Mutational analysis of a minibinder against an Alteromonadales excisionase

The starting design was an 87-residue minibinder, modelled with three helices resting against an excisionase from Alteromonadales.

Target sequence: MKNTPFKADSRLIQLGWVHPRVIEALKGLTSDQLSTRRKSGKFVEGKHWMKDPMGTVMWNFENLDAWIEGVE

Starting design: SADQAETDRQVIADIAPNPHKSVLILRRLIRQLRRRLRKLPKSSPRWKRLRKRLRNVYRFLRIAKRMARAEGYEVVEEAGDQEDDDN

Folding the sequences together gives this model.
């Protein structure tokens, strides 16, 4: 079998590192909620958040889903 | 408000380089969220939060469609574009 449709259906959307406004808009977590939990150690730098060169905290859209599903 | 409308447009622009692509991505996100909702009891707080999230994604889909049409793209309606009362 030479044709494999593997890539077409095997992956979730990968938005990657996004501005917190995208997280608030599409996941319902506000910037204050994100900041408070980041500062209290709930989120892992390099996995859930990072700072861009301008100092803006950016968030990983996909990696936050695992955290959201584990917290009520 | 004008500030909220600009923020909404910026969210659409952050998703993809053009609003036609943003429509496609938002449709995929809707399908993912609907799959997750089917695995949860409707009485649970998690279901209610995820349903609210999905409703907001439908709102952004409508905005992205309007932006795509304003740029001259033909946006073909799909059955999954319509929010229903049970995911």
């Amino acid at each position: 079998m030479k044709n494999t449709p593997f890539k077409a259906d095997s992956r979730l959307i990968q938005l990657g590192w996004v501005h917190p406004r995208v997280i608030e808009a599409l996941k319902g977590l506000t910037s204050d909620q994100l900041s408070t939990r980041r500062k209290s150690g709930k989120f892992v730098e390099g996995k859930h958040w990072m700072k861009d060169p301008m100092g803006t905290v950016m968030w990983n859209f996909e990696n936050l889903d695992a955290w959201i599903e584990g917290v009520e | 408000s004008a500030d909220q409308a600009e923020t909404d447009r910026q969210v659409i622009a952050d998703i993809a380089p053009n609003p036609h692509k943003s429509v496609l991505i938002l449709r995929r996100l809707i399908r993912q969220l609907r799959r997750r909702l089917r695995k949860l009891p409707k009485s649970s707080p998690r279901w209610k939060r995820l349903r609210k999230r999905l409703r907001n994604v439908y709102r952004f889909l409508r905005i992205a469609k309007r932006m795509a049409r304003a740029e001259g793209y033909e946006v073909v309606e799909e059955a999954g574009d319509q929010e229903d009362d049970d995911n």

On binder helix 1, Gln10, Val11 and Asp14 gathered around target Arg21, with Asp14 forming a salt bridge. Helix 2 set Ile25, Arg28 and Leu29 against a hydrophobic surface made of target Ile13, Leu15 and Phe61, while its Arg36 paired with target Asp65 and Glu69. Helix 3 brought Arg53, Asn56 and Phe60 alongside target Ala25, Leu26 and Lys27. All structures and mutation effects described here were computed, and none was measured experimentally. Each round was compared with the baseline, the best design up to that point.

For F60L, in round 1, the model expected binding to rise. Binder Phe60, on helix 3, had rested against target Ala25 and Leu26, whereas the smaller leucine only grazed them, and binder Ile15 gained a contact with target Val22. Removing the bulky ring may have let helix 1 settle better while keeping position 60 nonpolar. F60L entered the baseline.

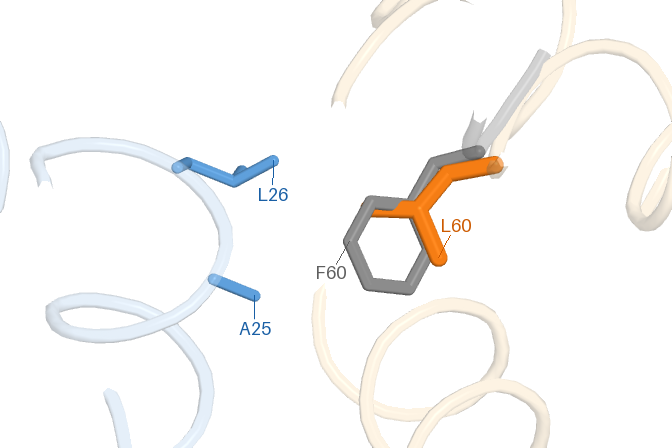
F60L beside target Ala25 and Leu26, with the old side chain in gray, the new one in orange and target residues in blue. In every panel, a dashed line is a polar contact in that particular model; the text goes by what most predictions agree on, which may be fewer bonds.

In round 2, R53V was predicted to strengthen binding. Binder Arg53, on helix 3, had hydrogen-bonded to the backbone of target Leu26 but also held its positive charge near target Lys27. Valine made nonpolar contact with both, and binder Arg49 gained a hydrogen bond to the backbone of target Lys27. Relief of charge repulsion plausibly contributed, along with the fit of a compact side chain. R53V was carried forward with F60L.

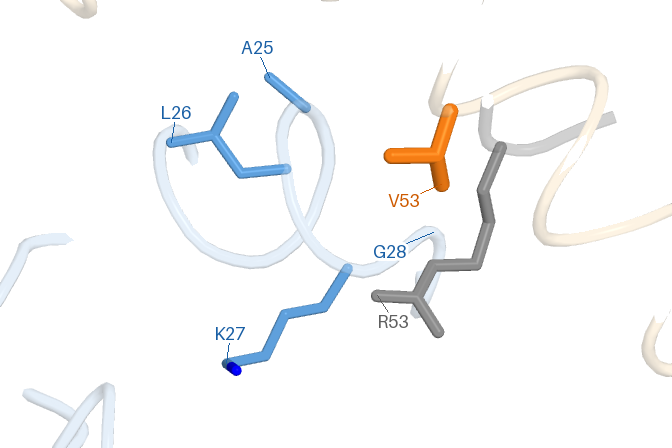
R53V with target Ala25, Leu26, Lys27 and Gly28.

The Q10W/V11Y/K21L/V53Y variant of round 3 was predicted to lose much of its affinity. In the baseline, binder Gln10 hydrogen-bonded to target Arg21, Val11 lay against target Arg21, Val22 and Ala25, and Lys21 had no stable partner. The variant could not be placed reliably on the target. Aromatic rings at binder positions 10, 11 and 53 may have crowded the interface, but no single mutation could be blamed.

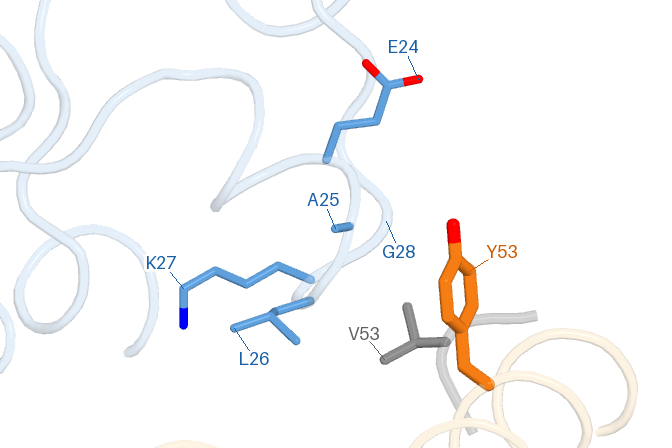
V53Y with the target segment from Glu24 to Gly28.

Round 4 introduced P17I/L29A/R49E/V53R, which the model suggested would severely compromise binding. On helix 3, Glu49 lost the arginine's hydrogen bond to the backbone of target Lys27, and the restored Arg53 paired with target Glu24. Binder Ala29 still touched target Leu26, and loop position 17 stayed out of contact. The binder shifted, and helix 1 lost part of its hold on target Arg21, Val22 and Ala25. The new salt bridge apparently did not offset these losses.

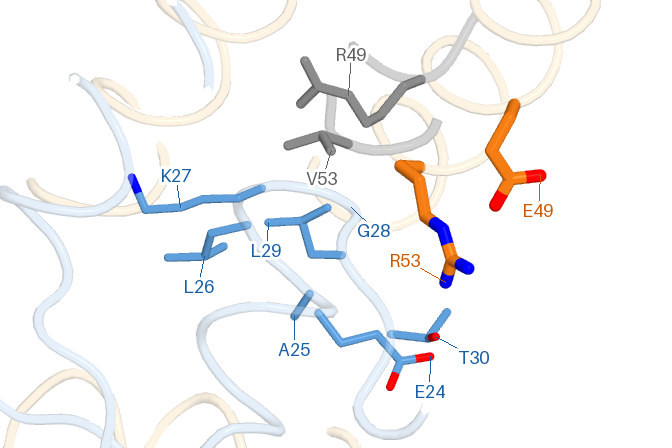
V53R and R49E with the target segment from Glu24 to Thr30.

The H20L variant of round 5 showed poorer predicted binding. Neither histidine nor leucine at this helix 2 position made a stable contact with the target. Elsewhere, binder Ile15 moved from target Val22 to Leu26, and binder Arg36 came against target Glu69. These indirect changes did not clearly explain the decline, and the mutation was dropped.

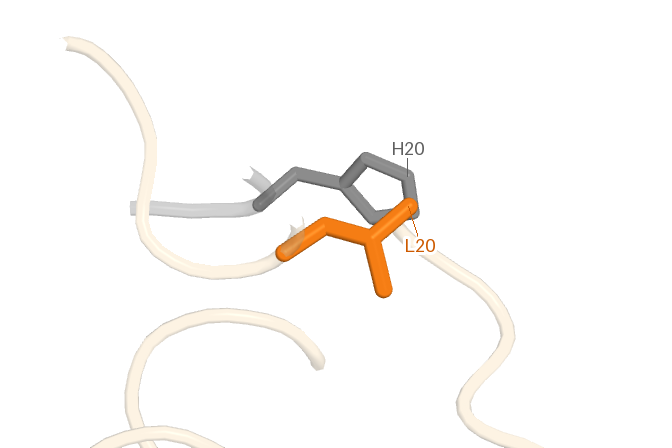
H20L, with no target residue near enough to be drawn.

Round 6 tested Q10E/V11Q/P17F/L26Y: a far worse binder, by prediction. No dependable model of the complex emerged. Binder Val11 had supplied a nonpolar contact on helix 1, which polar glutamine may have spoiled. Binder Leu26 had only brushed the target's own Leu26, and Pro17 had no lasting contact, so their aromatic replacements might have acted through the binder's fold. These possibilities could not be separated.

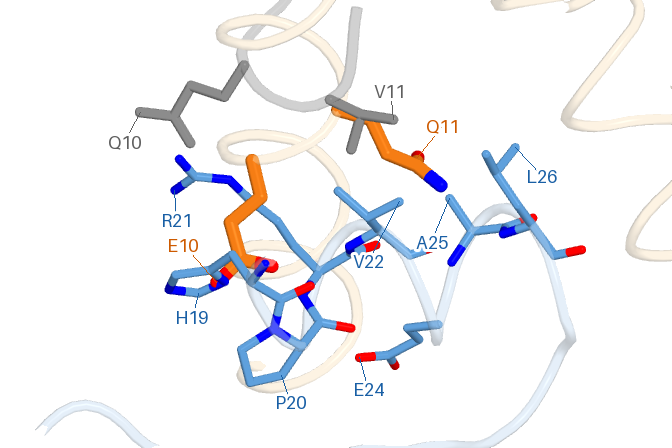
V11Q and Q10E, overlaid on the earlier design's pose, with target residues including Arg21, Val22 and Ala25.

For D14G, in round 7, the model expected binding to fall sharply. Binder Asp14 had formed a salt bridge with target Arg21 and leaned on target Val22, whereas glycine only skimmed target Val18 and Val22. Binder Arg49 also lost its hydrogen bond to target Lys27. Leaving target Arg21 without an acidic partner was a likely cause, and the baseline kept Asp14.

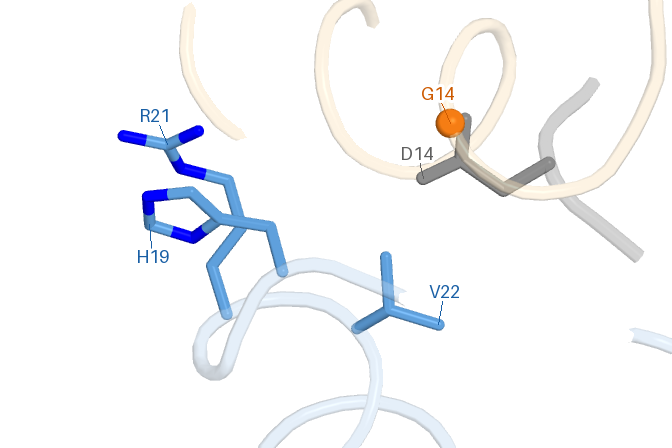
D14G with target His19, Arg21 and Val22.

In round 8, Q10E/H20L/R28K/V53Q was predicted to weaken binding greatly. Binder Glu10 formed a salt bridge with target Arg21, but Lys28 on helix 2 touched only target Ile13, giving up the arginine's contacts with target Ser10 and Arg11. Binder Gln53 kept target Leu26 but not Lys27, and Leu20 remained unengaged. Although binder Leu29 and Gln32 gained contacts, binder Ile15 and Ile25 both left target Leu15. The lost hydrophobic packing may have outweighed the gains.

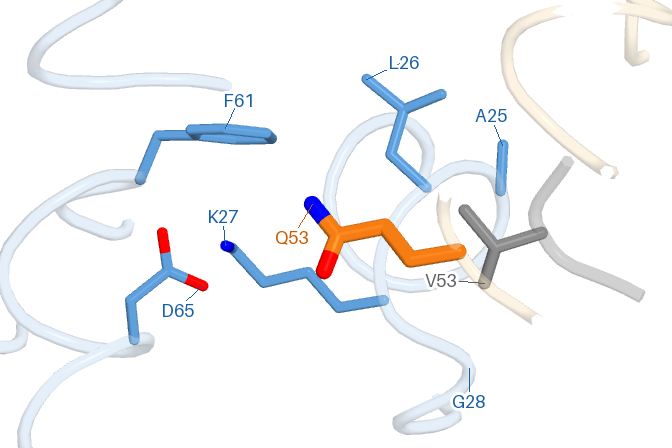
V53Q with target Ala25 through Gly28, Phe61 and Asp65.

The L60R variant of round 9 was expected to suffer a large loss of affinity. Binder Leu60 had sat just within reach of target Ala25 and Leu26, and with arginine there the model found no trustworthy binding arrangement. A long, charged side chain probably suited this nonpolar spot much less than either leucine or phenylalanine. Leu60 was retained.

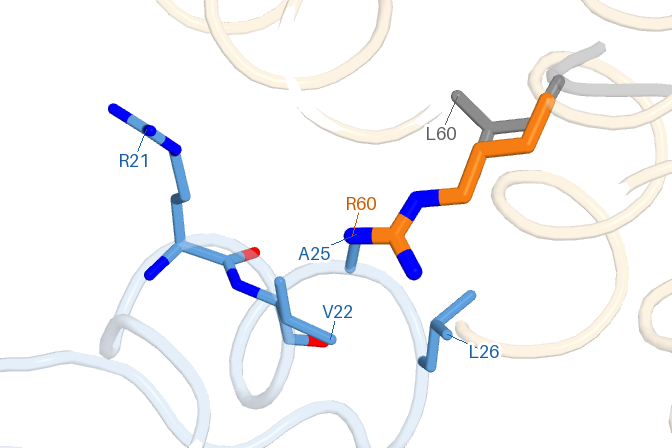
L60R, overlaid on the earlier design's pose, with target Arg21, Val22, Ala25 and Leu26.

Round 10 introduced K21R, which by the model's estimate would leave binding essentially untouched. Neither side chain engaged the target consistently from this position on binder helix 2, and the exchange preserved the positive charge, which fitted the neutral result. The baseline kept Lys21.

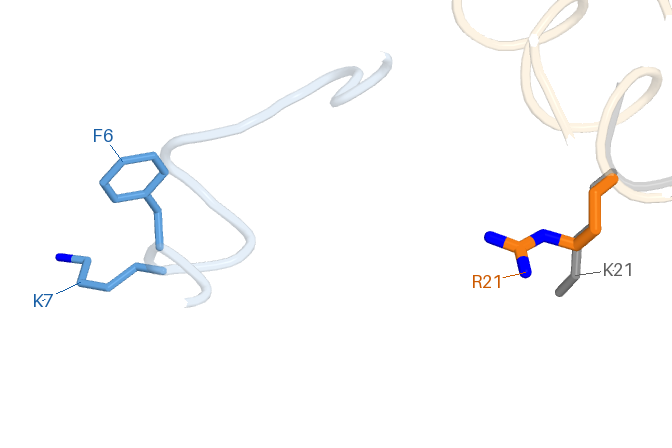
Binder mutation K21R with target Phe6 and Lys7.

The V11W/P17F/R36K/R49Y variant of round 11 showed much poorer computed binding. Its position on the target was too uncertain for new contacts to be assigned. Binder Val11 had fitted against the target helix, and Arg49 had bonded to the backbone of target Lys27, so large rings could have disturbed either site. Binder Arg36 had only grazed target Glu69, and Pro17 had no partner, but effects from those positions could not be excluded.

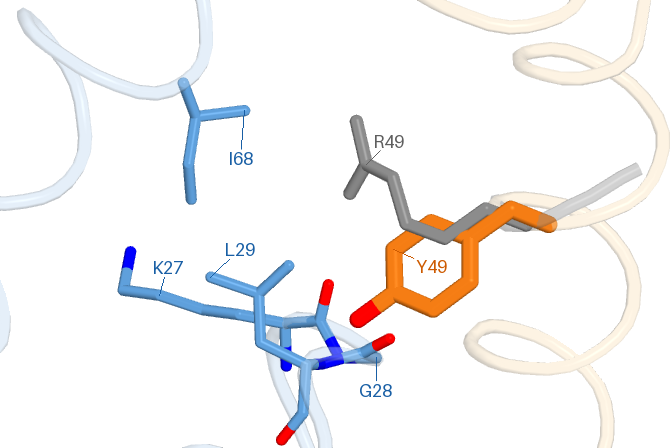
R49Y, overlaid on the earlier design's pose, with target Lys27, Gly28, Leu29 and Ile68.

Round 12 tested I15M/R46H/V53M/N56R: a much weaker binder in the model. Binder Met15 made only slight contact with target Leu15 and Val22, where branched isoleucine had packed, and His46 touched target Glu69 without the former salt bridge. Binder Met53 kept the valine's partners, while the backbone hydrogen bond from position 56 moved from target Ala25 to Leu26. Binder Gln10 and Arg49 also lost their hydrogen bonds. Looser packing and fewer polar links probably acted together.

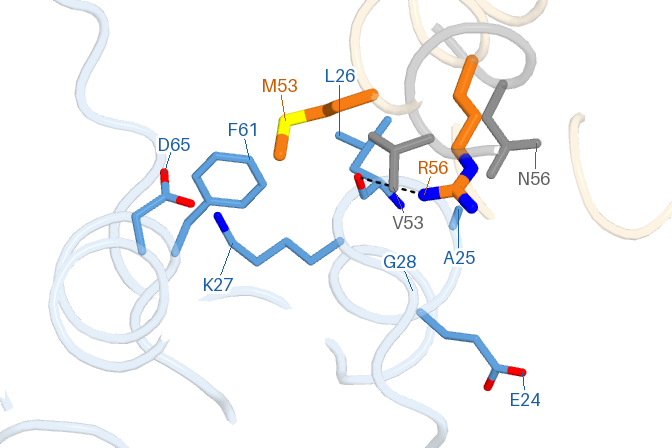
V53M and N56R with target Glu24 through Gly28, Phe61 and Asp65.

For Q10T/R28S/L29M/V53W, in round 13, the model expected binding to drop steeply. Binder Met29 extended to target Leu15 and Phe61, and Trp53 reached target Phe61 and Asp65, both keeping their earlier partners. However, the shorter binder residues Thr10 and Ser28 lost the hydrogen bonds to target Arg21 and Ser10, respectively. Broader packing thus did not ensure a better prediction, though it was unclear whether the added bulk or the lost bonds mattered more.

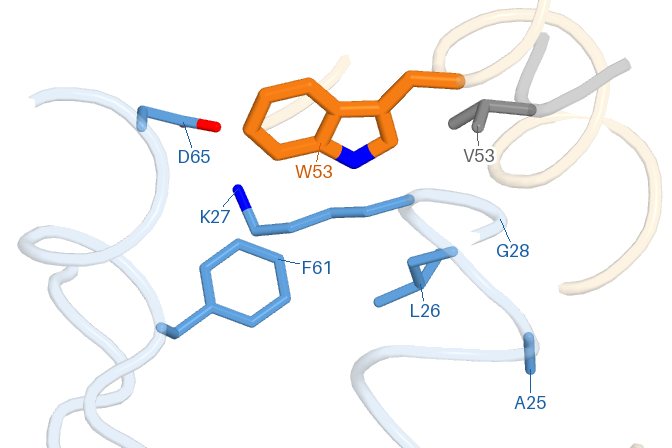
V53W with target Ala25 through Gly28, Phe61 and Asp65.

In round 14, R46L was predicted to leave binding about the same. Binder Arg46, on helix 3, had formed a salt bridge with target Glu69, while leucine rested against target Glu72. Binder Ile25 lost contact with target Ile13, and binder Arg49 lost its backbone hydrogen bond. The salt bridge appeared dispensable, perhaps because exposed ion pairs compete with water. The mutation was not adopted.

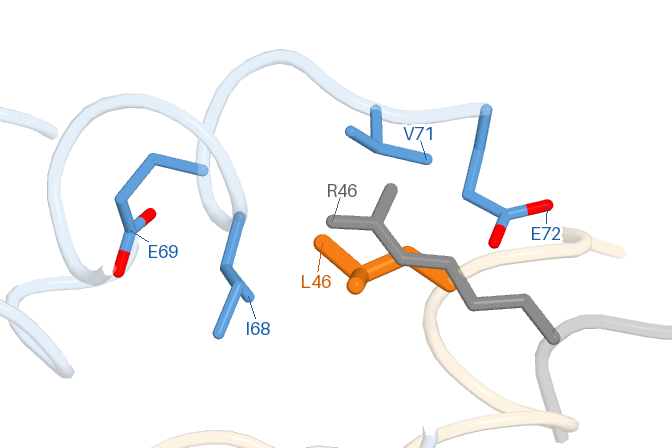
R46L with target Ile68, Glu69, Val71 and Glu72.

The R28L variant of round 15 was predicted to keep roughly the affinity of the baseline. Leucine gave up the hydrogen bond to the backbone of target Ser10 and the contact with target Arg11, but still lay against target Ser10 and Ile13. Binder Ile25 lost its contact with target Ile13. Nonpolar packing at position 28 seemed able to stand in for the arginine's interactions. Arg28 stayed in the baseline.

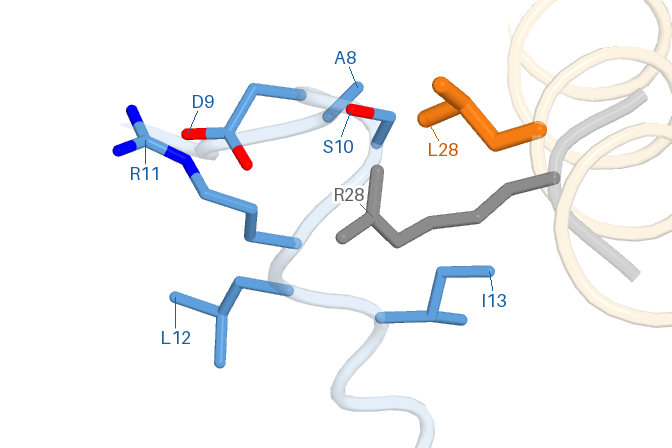
R28L with the target segment from Ala8 to Ile13.

Round 16 introduced Q10E/D14G/I25V/L29T, which the model suggested would improve binding. Binder Gly14 again lost the salt bridge to target Arg21, but Glu10, a helical turn away, now supplied one. On helix 2, the smaller Val25 still contacted target Ile13 and Leu15, and Thr29 still contacted target Leu26. The binder shifted, bringing its Ile15 and Leu26 against target Leu26 and its Leu24 against target Ile13. In exchange, binder Val11 and Ile15 left target Val22, and Arg28 no longer packed against target Ile13.

Moving the acidic group to position 10 may explain why D14G was tolerated here, unlike in round 7, and the smaller side chains may have permitted the new seating. No mutation could be credited alone, and all four joined the baseline.

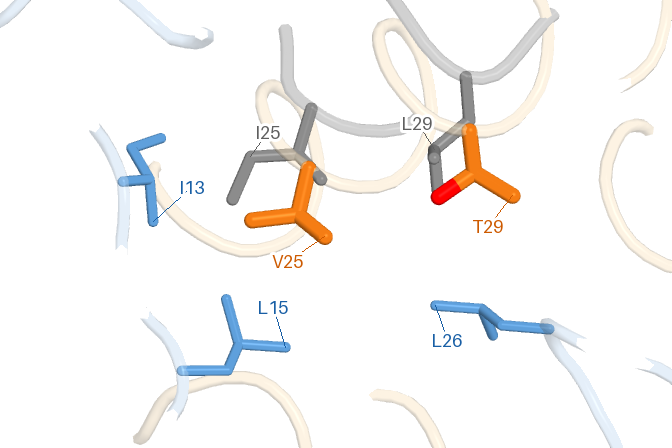
I25V and L29T with target Ile13, Leu15 and Leu26.

The K21Y/T29L/L33Y/R46N variant of round 17 showed poorer modelled binding. In the new baseline, binder Lys21 touched target Ile13 and Arg46 paired with target Glu72, and neither replacement kept its contact. Binder Leu24 and Val25 also left target Ile13, and Arg28 lost its bond to target Ser10. In return, binder Leu29 reached target Phe61, Tyr33 bonded to the backbone of target Leu26, and Arg36 paired with target Asp65 and Glu69. Uncovering target Ile13 may have cost more than these additions provided, and the variant was set aside.

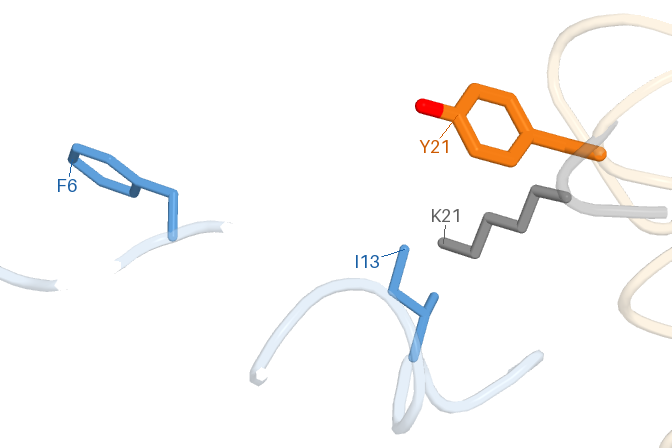
K21Y with target Phe6 and Ile13.

Round 18 tested H20L on the current baseline: no appreciable change in predicted binding. Binder position 20 again had no stable contact before or after, although binder Arg46 lost its packing against target Glu72. The contacts did not explain why this mutation was neutral here and unfavorable in round 5. His20 was retained.

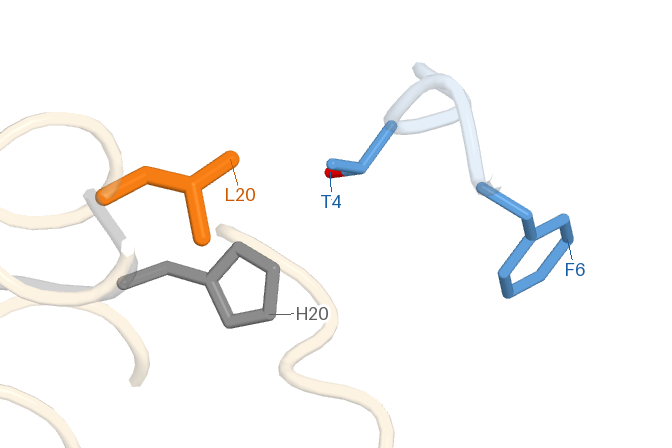
H20L with target Thr4 and Phe6.

The best design overall came from round 16 and carried Q10E/D14G/I25V/L29T/R53V/F60L. It was predicted to bind far better than the starting design, and its interface was modelled with confidence.

Final design: SADQAETDREVIAGIAPNPHKSVLVLRRTIRQLRRRLRKLPKSSPRWKRLRKVLRNVYRLLRIAKRMARAEGYEVVEEAGDQEDDDN

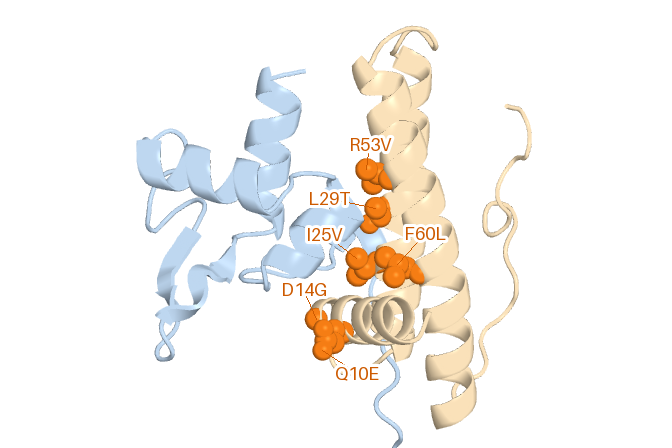
The final complex, with the target in pale blue, the binder in pale orange and side chains that differ from the start as orange spheres.

Taken together, the predictions favored a binder that covered target Ile13, Leu15, Ala25 and Leu26 with mostly aliphatic side chains of modest size. Binder Val11, Ile15, Leu24, Val25, Leu26 and Thr29 provided this surface, helped by Lys21. They also favored an acidic residue on helix 1 facing target Arg21, supplied first by Asp14 and finally by Glu10. Around this core, binder Arg28 and Arg31 hydrogen-bonded to target Ser10, and binder Arg36 and Arg46 paired with target Glu72, although leucine had been tolerated at position 28 or 46 in an earlier baseline. On helix 3, valine was preferred to arginine at position 53 and leucine to phenylalanine at position 60, even though neither was among the final design's main contacts.

The predictions argued against placing arginine at binder position 53, near target Lys27, or at position 60, beside target Ala25 and Leu26, and against removing the acidic partner of target Arg21 without a replacement. Aromatic residues at binder positions 11 and 53, and changes that uncovered target Ile13 or Leu15, also appeared best avoided, with less certainty because that evidence came from combined mutations.